# Substitutions at the interface of an antibody Fv with Arabidopsis MKP1

The surface considered here lies on the protein-tyrosine-phosphatase MKP1 of Arabidopsis thaliana, where helices and loops flank a short stretch of strand. It is largely polar, with lysine, serine, aspartate and amide side chains around a cysteine. The binder is an antibody Fv, numbered sequentially along each chain. All structures and binding changes are computed predictions, not measurements.

Target sequence: ECSKVADHIYVGGDAVAKDKSILKNNGITHILNCVGFICPEYFKSDFCYRSLWLQDSPSEDITSILYDVFDYFEDVREQSGRIFVHCCQGVSRSTSLVIAYLMWREGQSFDDAFQYVKSARGIADPNMGFACQLLQCQKRVHA

Starting binder: VH: EVQLVESGGGLVQPGRSLRLSCTASGFTFSRAWMDWVRQAPGKGLEWVAEIRSSKNSYATYYAESVKGRFTISRDDSKSIVYLQMNSLRTEDTALYYCARLFYGEWYMDVWGKGTTVTVSS VL: DIQMTQSPSSVSASVGDRVTITCRASQSVSSYLNWYQQKPGKAPKLLIYYASNLQSGVPSRFSGSGSGTDFTLTISSLQPEDFASYFCQQGYSTPLTFGGGTKVEME

Backbone model:
């Protein structure tokens, strides 16, 4: 399932990532693959890809990459593109990055950004480590 | 004014090489995706090659009919896109256009006037 | 590769006529279908993108419709400057492919 979670941001799992018609029908131009060593870039010539190497583990550090991800989301927005952000199931890794972006871009609290993403994608469920990391960095991203 | 100006066409024998140039002006060249499209005399349009921006690692793509023989490249400091055409064949005879591709809906909104390549013995 | 078939290959028409050109894709291209006009000795000029969107500066007598495999370009009232060749192009999948063209000529 491909979920629109912000004006230019869509989230899903590997099943959507390998379905060109779903991606094209949603006007996707860019793909952020959170699991680059697991999922390949299925349609290299048809989309712009960027890959990350995130494990769905409470010990995985996502805060160190957040501003690079924000820059990429902003680059896509400035180009009037639409970005599809995915991991294996579109539950923890990809949704955590979008939650962080909404905290930064919109000034939302972690709780508000999470509820916003969850209202658009009901299975969104960052692991406890990611949730804790985003809560801890909330003041810094709001500064 | 947005402009694309092709050059480097000419008459060459089969098996020889030729390099086309396309000079761009009036837009931010380094962010643009650039394509070559050709048109044989009295025929339709055929997409040939594409090169993407530095943010896309200058990725290149080719039509099957030219893969292995043609190489697209760019020099962002000079705002020039090149098409190196090796092992030319008579069926490569065409007017070659340089075009700017808009990646969102995959259309070409700016075209040059073209440069003619004639391959014959 | 996605094959694009245009019909008719040519049409003879008079100023004021309604002209309809069709384009058929060998598989669905969603709405990724663009139309170009090409006058003799000139480069193609974009008319319609994404099936139905009119490019800036293009007269409103031009319109596009369709999705999936079947698309139509319509000129509601042909003007003298509209005698030209017209090409469709799919943007759904690389390699990008063009229709064979339709020549609109004066009767």
């Amino acid at each position: 399932e491909c979920s629109k979670v912000a004006d230019h941001i869509y989230v899903g799992g590997d099943a959507v990532a390998k379905d060109k018609s779903i991606l094209k029908n949603n006007g996707i131009t860019h793909i952020l693959n959170c699991v680059g060593f697991i999922c390949p870039e299925y349609f290299k010539s048809d989309f712009c890809y960027r890959s990350l190497w995130l494990q769905d583990s409470p010990s995985e550090d996502i805060t160190s990459i957040l501003y690079d991800v924000f820059d990429y989301f902003e680059d896509v927005r400035e180009q009037s593109g639409r970005i599809f952000v995915h991991c294996c199931q579109g539950v923890s890794r990809s949704t955590s990055l979008v939650i962080a972006y909404l905290m930064w871009r919109e000034g939302q609290s972690f709780d508000d950004a999470f509820q916003y993403v969850k209202s658009a994608r009901g299975i969104a469920d960052p692991n406890m480590g990611f949730a804790c990391q985003l809560l801890q960095c909330q003041k810094r991203v709001h500064a | 004014e947005v402009q694309l100006v092709e050059s480097g066409g000419g008459l060459v024998q089969p098996g020889r090489s030729l390099r086309l140039s396309c000079t761009a002006s009036g837009f931010t060249f380094s962010r643009a995706w650039m394509d070559w499209v050709r048109q044989a005399p009295g025929k339709g349009l055929e997409w040939v090659a594409e090169i993407r921006s530095s943010k896309n690692s200058y990725a290149t793509y080719y039509a099957e009919s030219v893969k292995g023989r043609f190489t697209i490249s760019r020099d962002d400091s000079k705002s020039i896109v090149y098409l190196q055409m090796n092992s030319l064949r008579t069926e490569d005879t065409a007017l070659y256009y340089c075009a700017r591709l808009f990646y969102g809906e995959w259309y070409m909104d700016v075209w040059g006037k073209g440069t003619t390549v004639t391959v014959s013995s | 590769d996605i094959q694009m078939t245009q019909s008719p290959s040519s049409v003879s028409a008079s100023v004021g006529d309604r002209v309809t050109i069709t384009c058929r894709a060998s598989q669905s291209v969603s709405s990724y279908l663009n139309w170009y006009q090409q006058k003799p000795g000139k480069a193609p000029k974009l008319l319609i993108y994404y099936a139905s969107n009119l490019q800036s500066g293009v007269p409103s007598r031009f319109s596009g419709s369709g999705s999936g495999t079947d698309f139509t370009l319509t000129i509601s009232s042909l003007q003298p400057e509209d005698f030209a060749s017209y090409f469709c192009q799919q943007g759904y999948s690389t390699p990008l492919t063009f229709g064979g063209g339709t020549k609109v000529e004066m009767e």

## Heavy-chain K55R/E105D

The predicted verdict on heavy-chain K55R/E105D is that it is probably detrimental. Both substitutions preserve charge, one in CDR-H2 and the other in CDR-H3. Neither this design nor the starting binder can be placed reliably on MKP1, so contacts offer no explanation. The starting binder remains the running best.

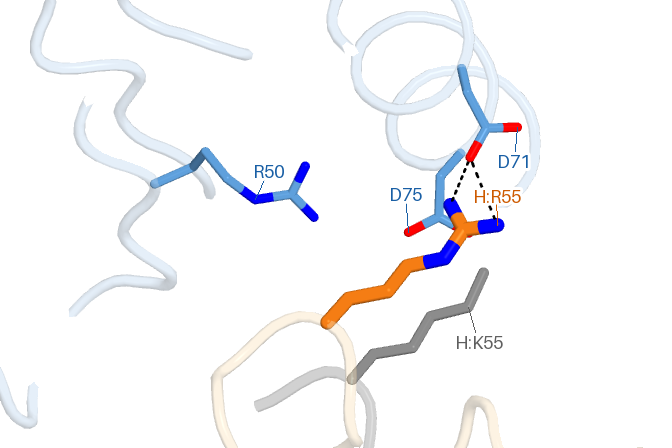
Heavy-chain K55R with target R50, D71 and D75, showing the old side chain in gray, the new one in orange and target residues in blue. These views use one predicted model apiece and draw its polar contacts as dashes; the text follows the consensus of the predictions, so the two can differ.

## Heavy-chain R31G/G104N

In the prediction, heavy-chain R31G/G104N looks like a large improvement. The binder now adopts a defined pose, in which N104 of CDR-H3 rests against target T29 and hydrogen-bonds to the backbone of target Q79 and S80. G31 of CDR-H1 makes no persistent contact. An amide offers hydrogen bonds that glycine cannot, which plausibly explains the gain, although the two substitutions are not separated. This design becomes the running best.

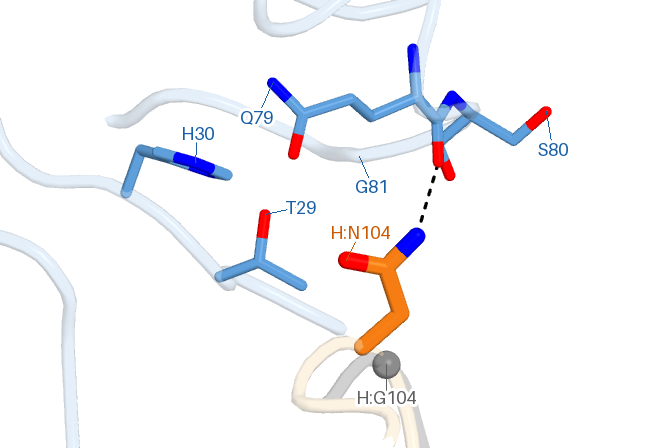
Heavy-chain G104N with target T29, H30, Q79, S80 and G81.

## Heavy-chain W33F/N104T and light-chain Y92D/S93N

Given heavy-chain W33F/N104T and light-chain Y92D/S93N, the binder is expected to bind far worse. In the running best, heavy-chain W33 lies against target C48, and heavy-chain N104 engages target T29, Q79 and S80. In CDR-L3, Y92 packs against target K20 and K24, while S93 hydrogen-bonds to the former. The new design has no reliable pose and is set aside. Reduced aromatic surface may contribute, but four contact residues change at once.

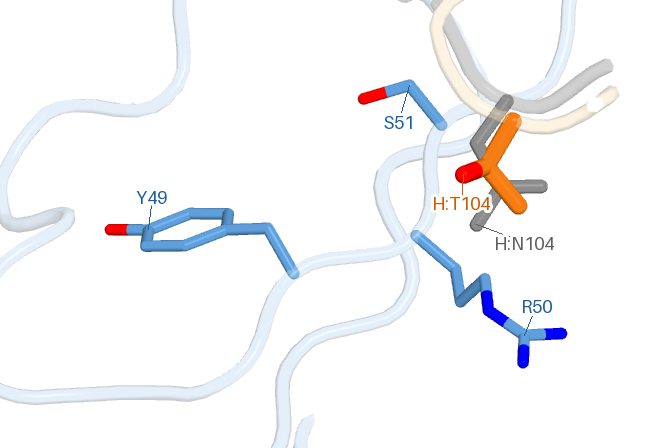
Heavy-chain N104T with target Y49, R50 and S51, the old binder superposed on the new pose.

## Heavy-chain G31R/A32S/S53N/N56D

Heavy-chain G31R/A32S/S53N/N56D gives a gain in predicted affinity. In CDR-H2, N56 only grazes target C48, whereas the similarly sized D56 packs against it. Heavy-chain positions 31, 32 and 53 have no lasting contact before or after, so the gain may reflect closer packing or altered loop shape. All four substitutions are carried forward. The return of heavy-chain R31 suggests that glycine there is not essential to the earlier improvement.

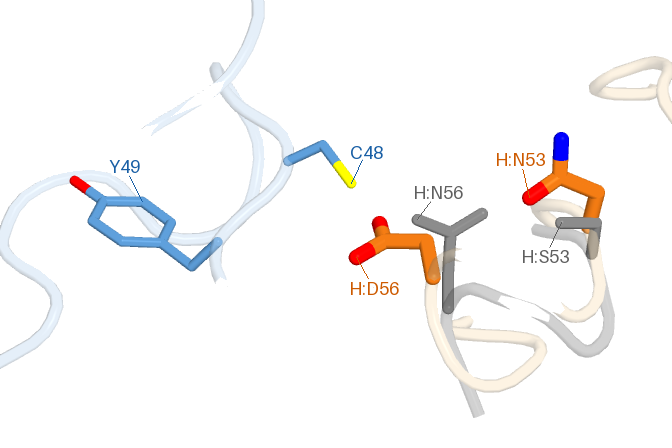
Heavy-chain N56D and S53N with target C48 and Y49.

## Heavy-chain E105D

The heavy-chain E105D design is predicted to bind far less strongly than the running best and is not kept. Neither side chain at this CDR-H3 position holds a contact with MKP1, so the contacts do not explain the loss. Aspartate is one methylene shorter, and the reach of glutamate may help to organize the loop.

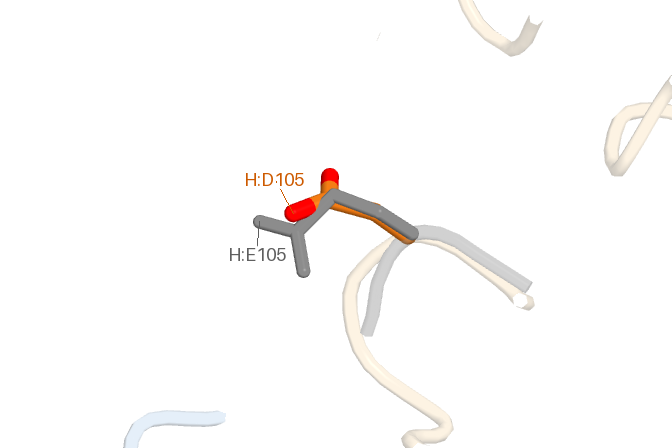
Heavy-chain E105D, with no target residue close enough to be drawn.

## Light-chain S30Y/Y32D

Light-chain S30Y/Y32D is computed to be strongly detrimental. In CDR-L1 of the running best, S30 hydrogen-bonds to target N25, while Y32 lies along target K24 and hydrogen-bonds to its backbone. The substituted binder cannot be placed with confidence and is dropped. Although aspartate might seem suited to a nearby lysine, it lacks the packing surface and reach of tyrosine. Added bulk at light-chain position 30 could equally be responsible.

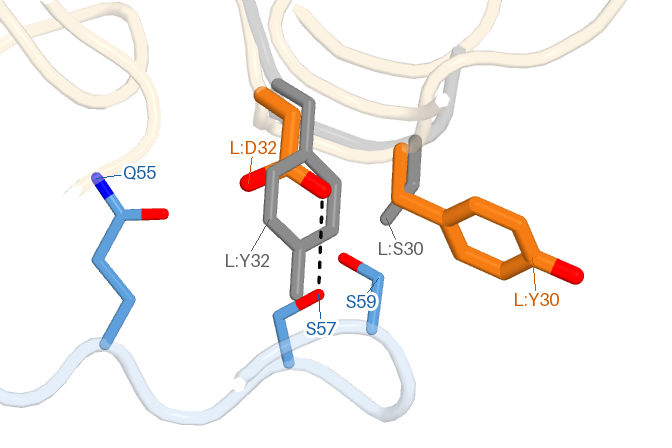
Light-chain Y32D and S30Y with target Q55, S57 and S59, the old binder superposed on the new pose.

## Heavy-chain S32A/N53S/F102Y

As modelled, heavy-chain S32A/N53S/F102Y looks like a step backward. The two reversions affect residues without stable target contacts. In CDR-H3, Y102 brushes target Q79, where F102 has no steady partner. The added hydroxyl or a change in loop shape could be at fault, but these sparse contacts do not settle the matter. The running best is unchanged.

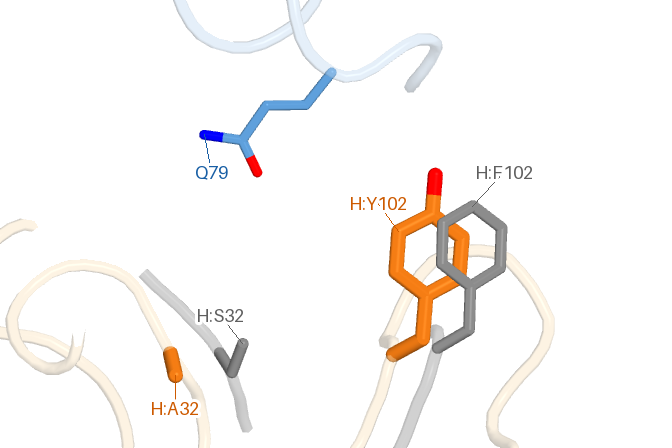
Heavy-chain F102Y and S32A with target Q79.

## Heavy-chain D56E and light-chain G91A

With heavy-chain D56E and light-chain G91A, the binder is expected to bind much worse. Beforehand, heavy-chain D56 packs against target C48 and light-chain G91 just reaches target K24; afterwards, no dependable pose emerges. Each substitution adds only one carbon, but glycine permits tight spacing and backbone angles that alanine disfavors, which may matter in CDR-L3. The pair is not retained.

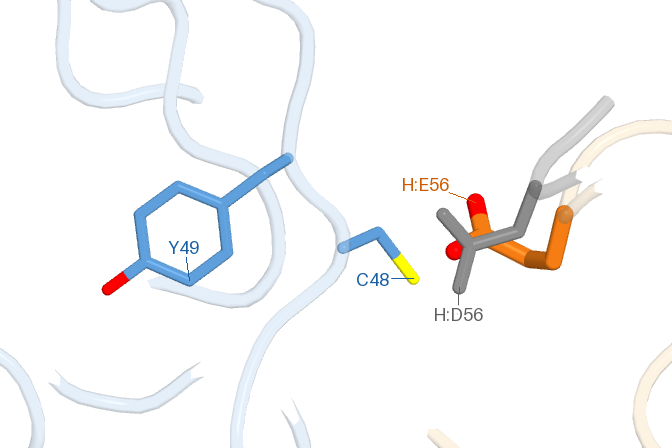
Heavy-chain D56E with target C48 and Y49.

## Heavy-chain D56E/A59Y/Y61W

For heavy-chain D56E/A59Y/Y61W, the computed result is a gain in affinity. E56 maintains the packing against target C48. In CDR-H2, Y59 packs against and hydrogen-bonds to target K44, which alanine does not engage. Framework W61 still covers target K44 and S45, but lacks the tyrosine's hydrogen bond to the K44 backbone. Two aromatic rings plausibly suit the lysine's long aliphatic stem.

Elsewhere, heavy-chain Y103 trades contact with target T29 for C48, light-chain T94 switches its hydrogen bond from the side chain of target S45 to its backbone, and light-chain Y32 loses its bond to the target K24 backbone. This design becomes the running best. Its tolerance of heavy-chain E56 points to light-chain G91A as the likelier cause of the preceding loss.

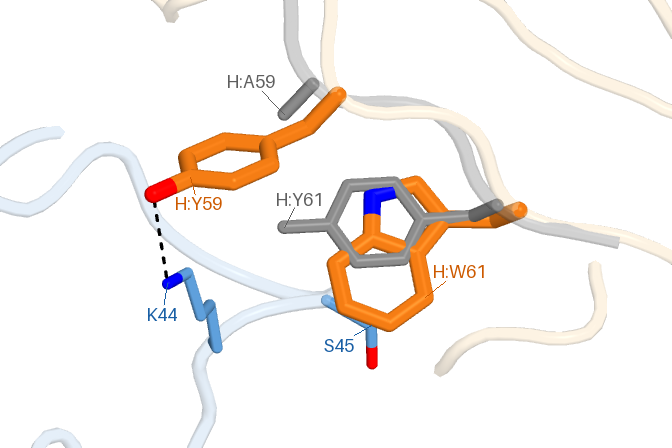
Heavy-chain Y61W and A59Y with target K44 and S45.

## Heavy-chain R31G/S54K/W61Y

The heavy-chain R31G/S54K/W61Y design is modelled as binding slightly less strongly than the running best. Y61 retains packing against target S45 but not K44, and G31 loses the arginine's glancing contact with target Q79. Heavy-chain position 54 stays out of steady contact. A modest loss of contact area would fit this result, and the substitutions are not adopted.

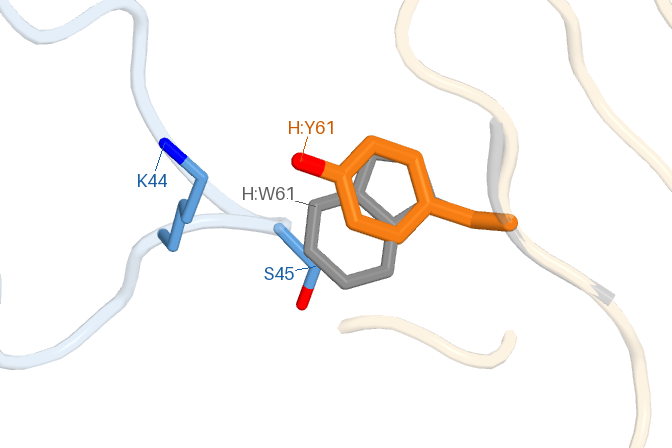
Heavy-chain W61Y with target K44 and S45.

## Heavy-chain R31Y/Y59A/W61Y

The predicted effect of heavy-chain R31Y/Y59A/W61Y is severely detrimental. A59 gives up both the packing and the hydrogen bond to target K44, and Y31 finds no stable partner. Heavy-chain Y61 covers target K44 and S45 and regains its backbone hydrogen bond, while light-chain T94 bonds to the target S45 side chain again. The previous design also carries heavy-chain W61Y at little cost, so Y59A is the likelier cause, though R31Y cannot be excluded. The running best stands.

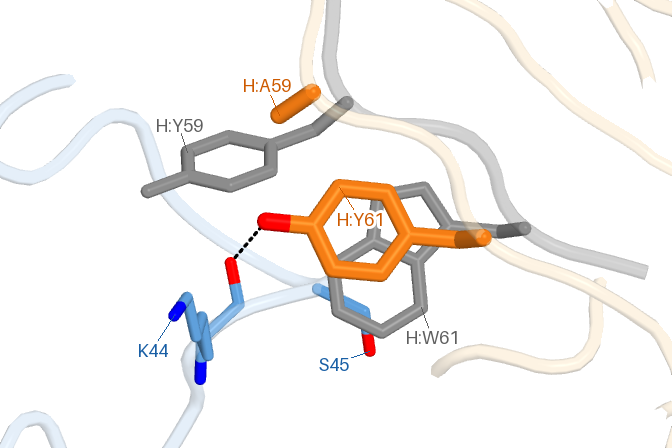
Heavy-chain W61Y and Y59A with target K44 and S45.

## Heavy-chain R31G/E56Y/W61Y

Heavy-chain R31G/E56Y/W61Y looks like a large step backward in predicted binding. The replaced residues contact target Q79 (faintly), C48, and K44 and S45, respectively, and the new design has no trustworthy placement. Since heavy-chain R31G and W61Y also occur together in a design that is only slightly worse, suspicion falls on E56Y, whose ring may be too bulky beside target C48. The design is discarded.

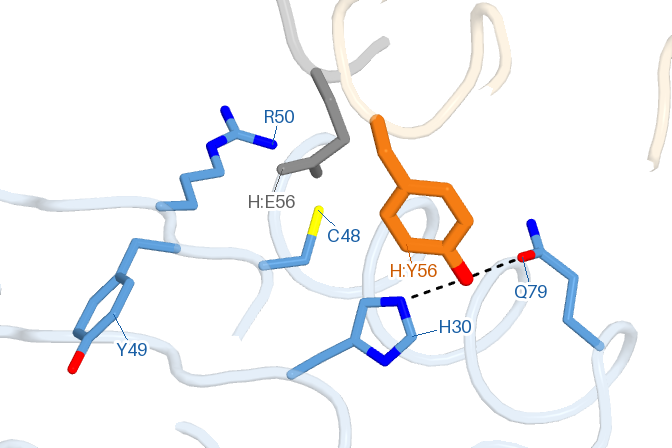
Heavy-chain E56Y with target H30, C48, Y49, R50 and Q79.

## Heavy-chain R52D/N104T and light-chain T94Y

If the binder receives heavy-chain R52D/N104T and light-chain T94Y, it is predicted to bind far worse. In the running best, R52 of CDR-H2 hydrogen-bonds to the backbone of target K44, S45 and F47. Light-chain T94 engages target S45 and D46, and heavy-chain N104 bonds to the backbone of target Q79 and S80. The new pose is uncertain. Aspartate cannot replace arginine as a donor to backbone carbonyls, which is one plausible cause among three. None of the substitutions is kept.

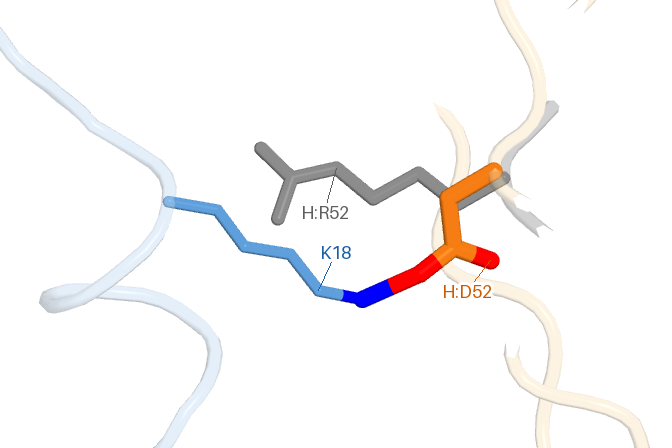
Heavy-chain R52D with target K18, the old binder superposed on the new pose.

## Heavy-chain S57Y/N104H/M108F

Heavy-chain S57Y/N104H/M108F yields a gain in computed affinity. H104 keeps the packing against target T29 and the hydrogen bond to the target Q79 backbone, and it packs against target S80 instead of bonding to it. Heavy-chain positions 57 and 108 make no consistent contact in either design.

Heavy-chain Y103 also recovers target T29, light-chain Y32 regains its bond to the target K24 backbone, and light-chain T94 shifts its bond to the target S45 side chain. A flat, polar imidazole may suit this loop surface, although indirect effects of the other substitutions remain possible. All three enter the running best.

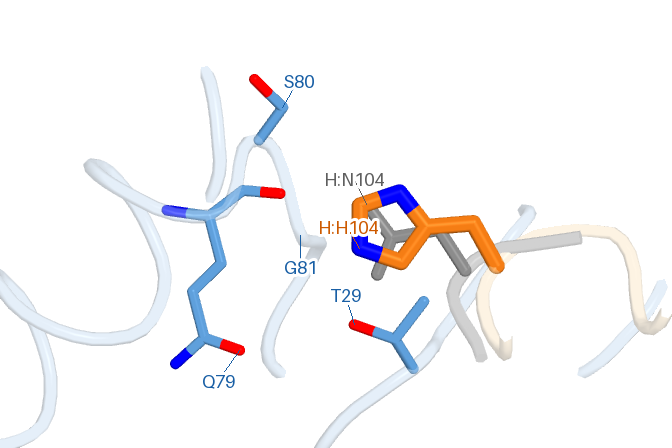
Heavy-chain N104H with target T29, Q79, S80 and G81.

## Heavy-chain R52I/W106N

The heavy-chain R52I/W106N design is expected to bind much less strongly than the running best. Isoleucine cannot supply the arginine's hydrogen bonds to the backbone of target K44, S45 and F47, and asparagine lacks the broad ring that W106 of CDR-H3 lays against target D46. Either loss could explain why no convincing pose is found. The design is not carried forward.

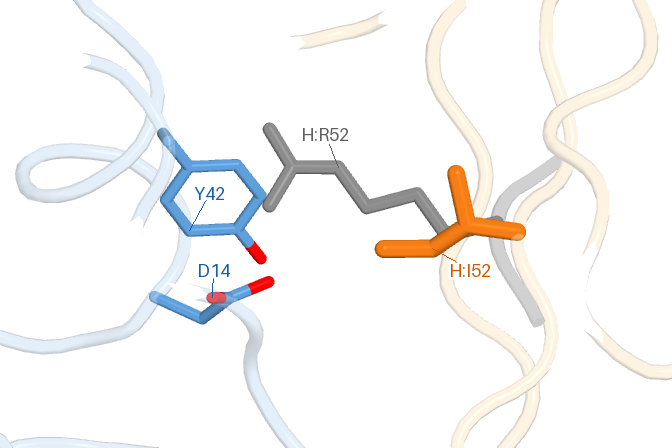
Heavy-chain R52I with target D14 and Y42, the old binder superposed on the new pose.

## Light-chain T94Q

Light-chain T94Q is predicted to be essentially inconsequential. Q94 in CDR-L3 loses the threonine's side-chain hydrogen bonds to target S45 and D46, but still packs against the former and bonds to the latter through its own backbone. Heavy-chain H104 gains contact with target G81, while heavy-chain R52 loses its bonds to the target K44 and F47 backbone. The threonine hydroxyl thus appears dispensable. The running best stays as it is.

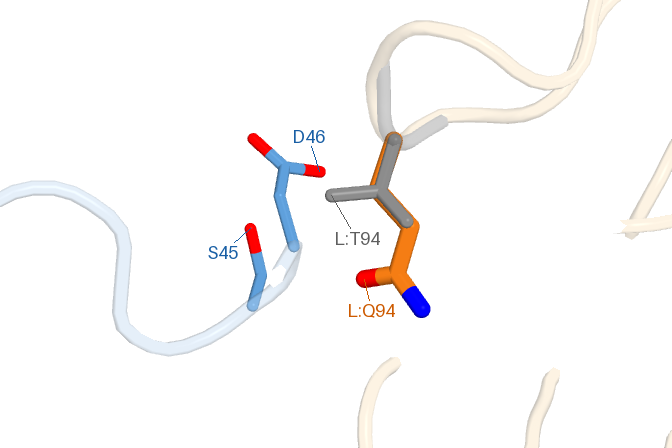
Light-chain T94Q with target S45 and D46.

## Final design and the preferences of MKP1

The overall best design carries heavy-chain A32S/S53N/N56E/S57Y/A59Y/Y61W/G104H/M108F with the original light chain. Its interface is modelled with confidence, and its predicted binding is far better than that of the starting binder.

Final sequence: VH: EVQLVESGGGLVQPGRSLRLSCTASGFTFSRSWMDWVRQAPGKGLEWVAEIRNSKEYYYTWYAESVKGRFTISRDDSKSIVYLQMNSLRTEDTALYYCARLFYHEWYFDVWGKGTTVTVSS VL: DIQMTQSPSSVSASVGDRVTITCRASQSVSSYLNWYQQKPGKAPKLLIYYASNLQSGVPSRFSGSGSGTDFTLTISSLQPEDFASYFCQQGYSTPLTFGGGTKVEME

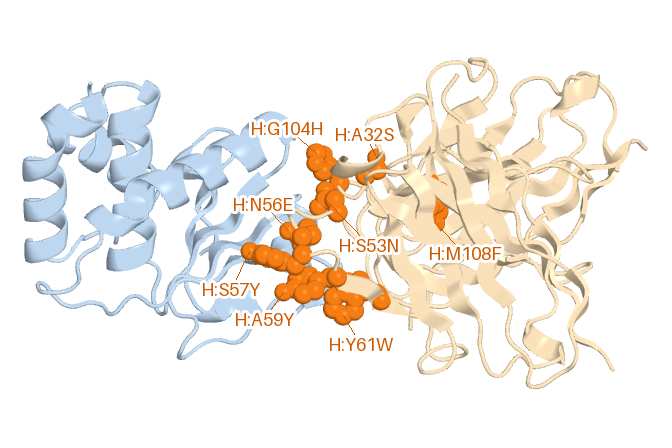
The whole final complex, with the target in pale blue, the binder in pale orange and side chains that differ from the start as orange spheres.

The predictions favor aromatic packing across this polar surface, combined with hydrogen bonds to exposed backbone. Heavy-chain Y59 and W61 cover target K44, and light-chain Y32 and Y92 cover target K24. Heavy-chain W33, Y103 and an acidic residue at position 56 surround target C48, while heavy-chain W106 meets target D46. For the backbone, the favored donors are arginine at heavy-chain position 52 and histidine or asparagine at 104. Small polar side chains at light-chain positions 30 and 93 bond to target N25 and K20, and heavy-chain K55 forms a salt bridge with target D75.

The clearest change to avoid is shortening heavy-chain E105, despite its lack of target contact. With less certainty, because the substitutions come in groups, the predictions also disfavor removing heavy-chain R52, shrinking the contacting aromatics, placing tyrosine at heavy-chain position 56 or threonine at 104, and enlarging light-chain G91. Light-chain position 94 accepts either threonine or glutamine.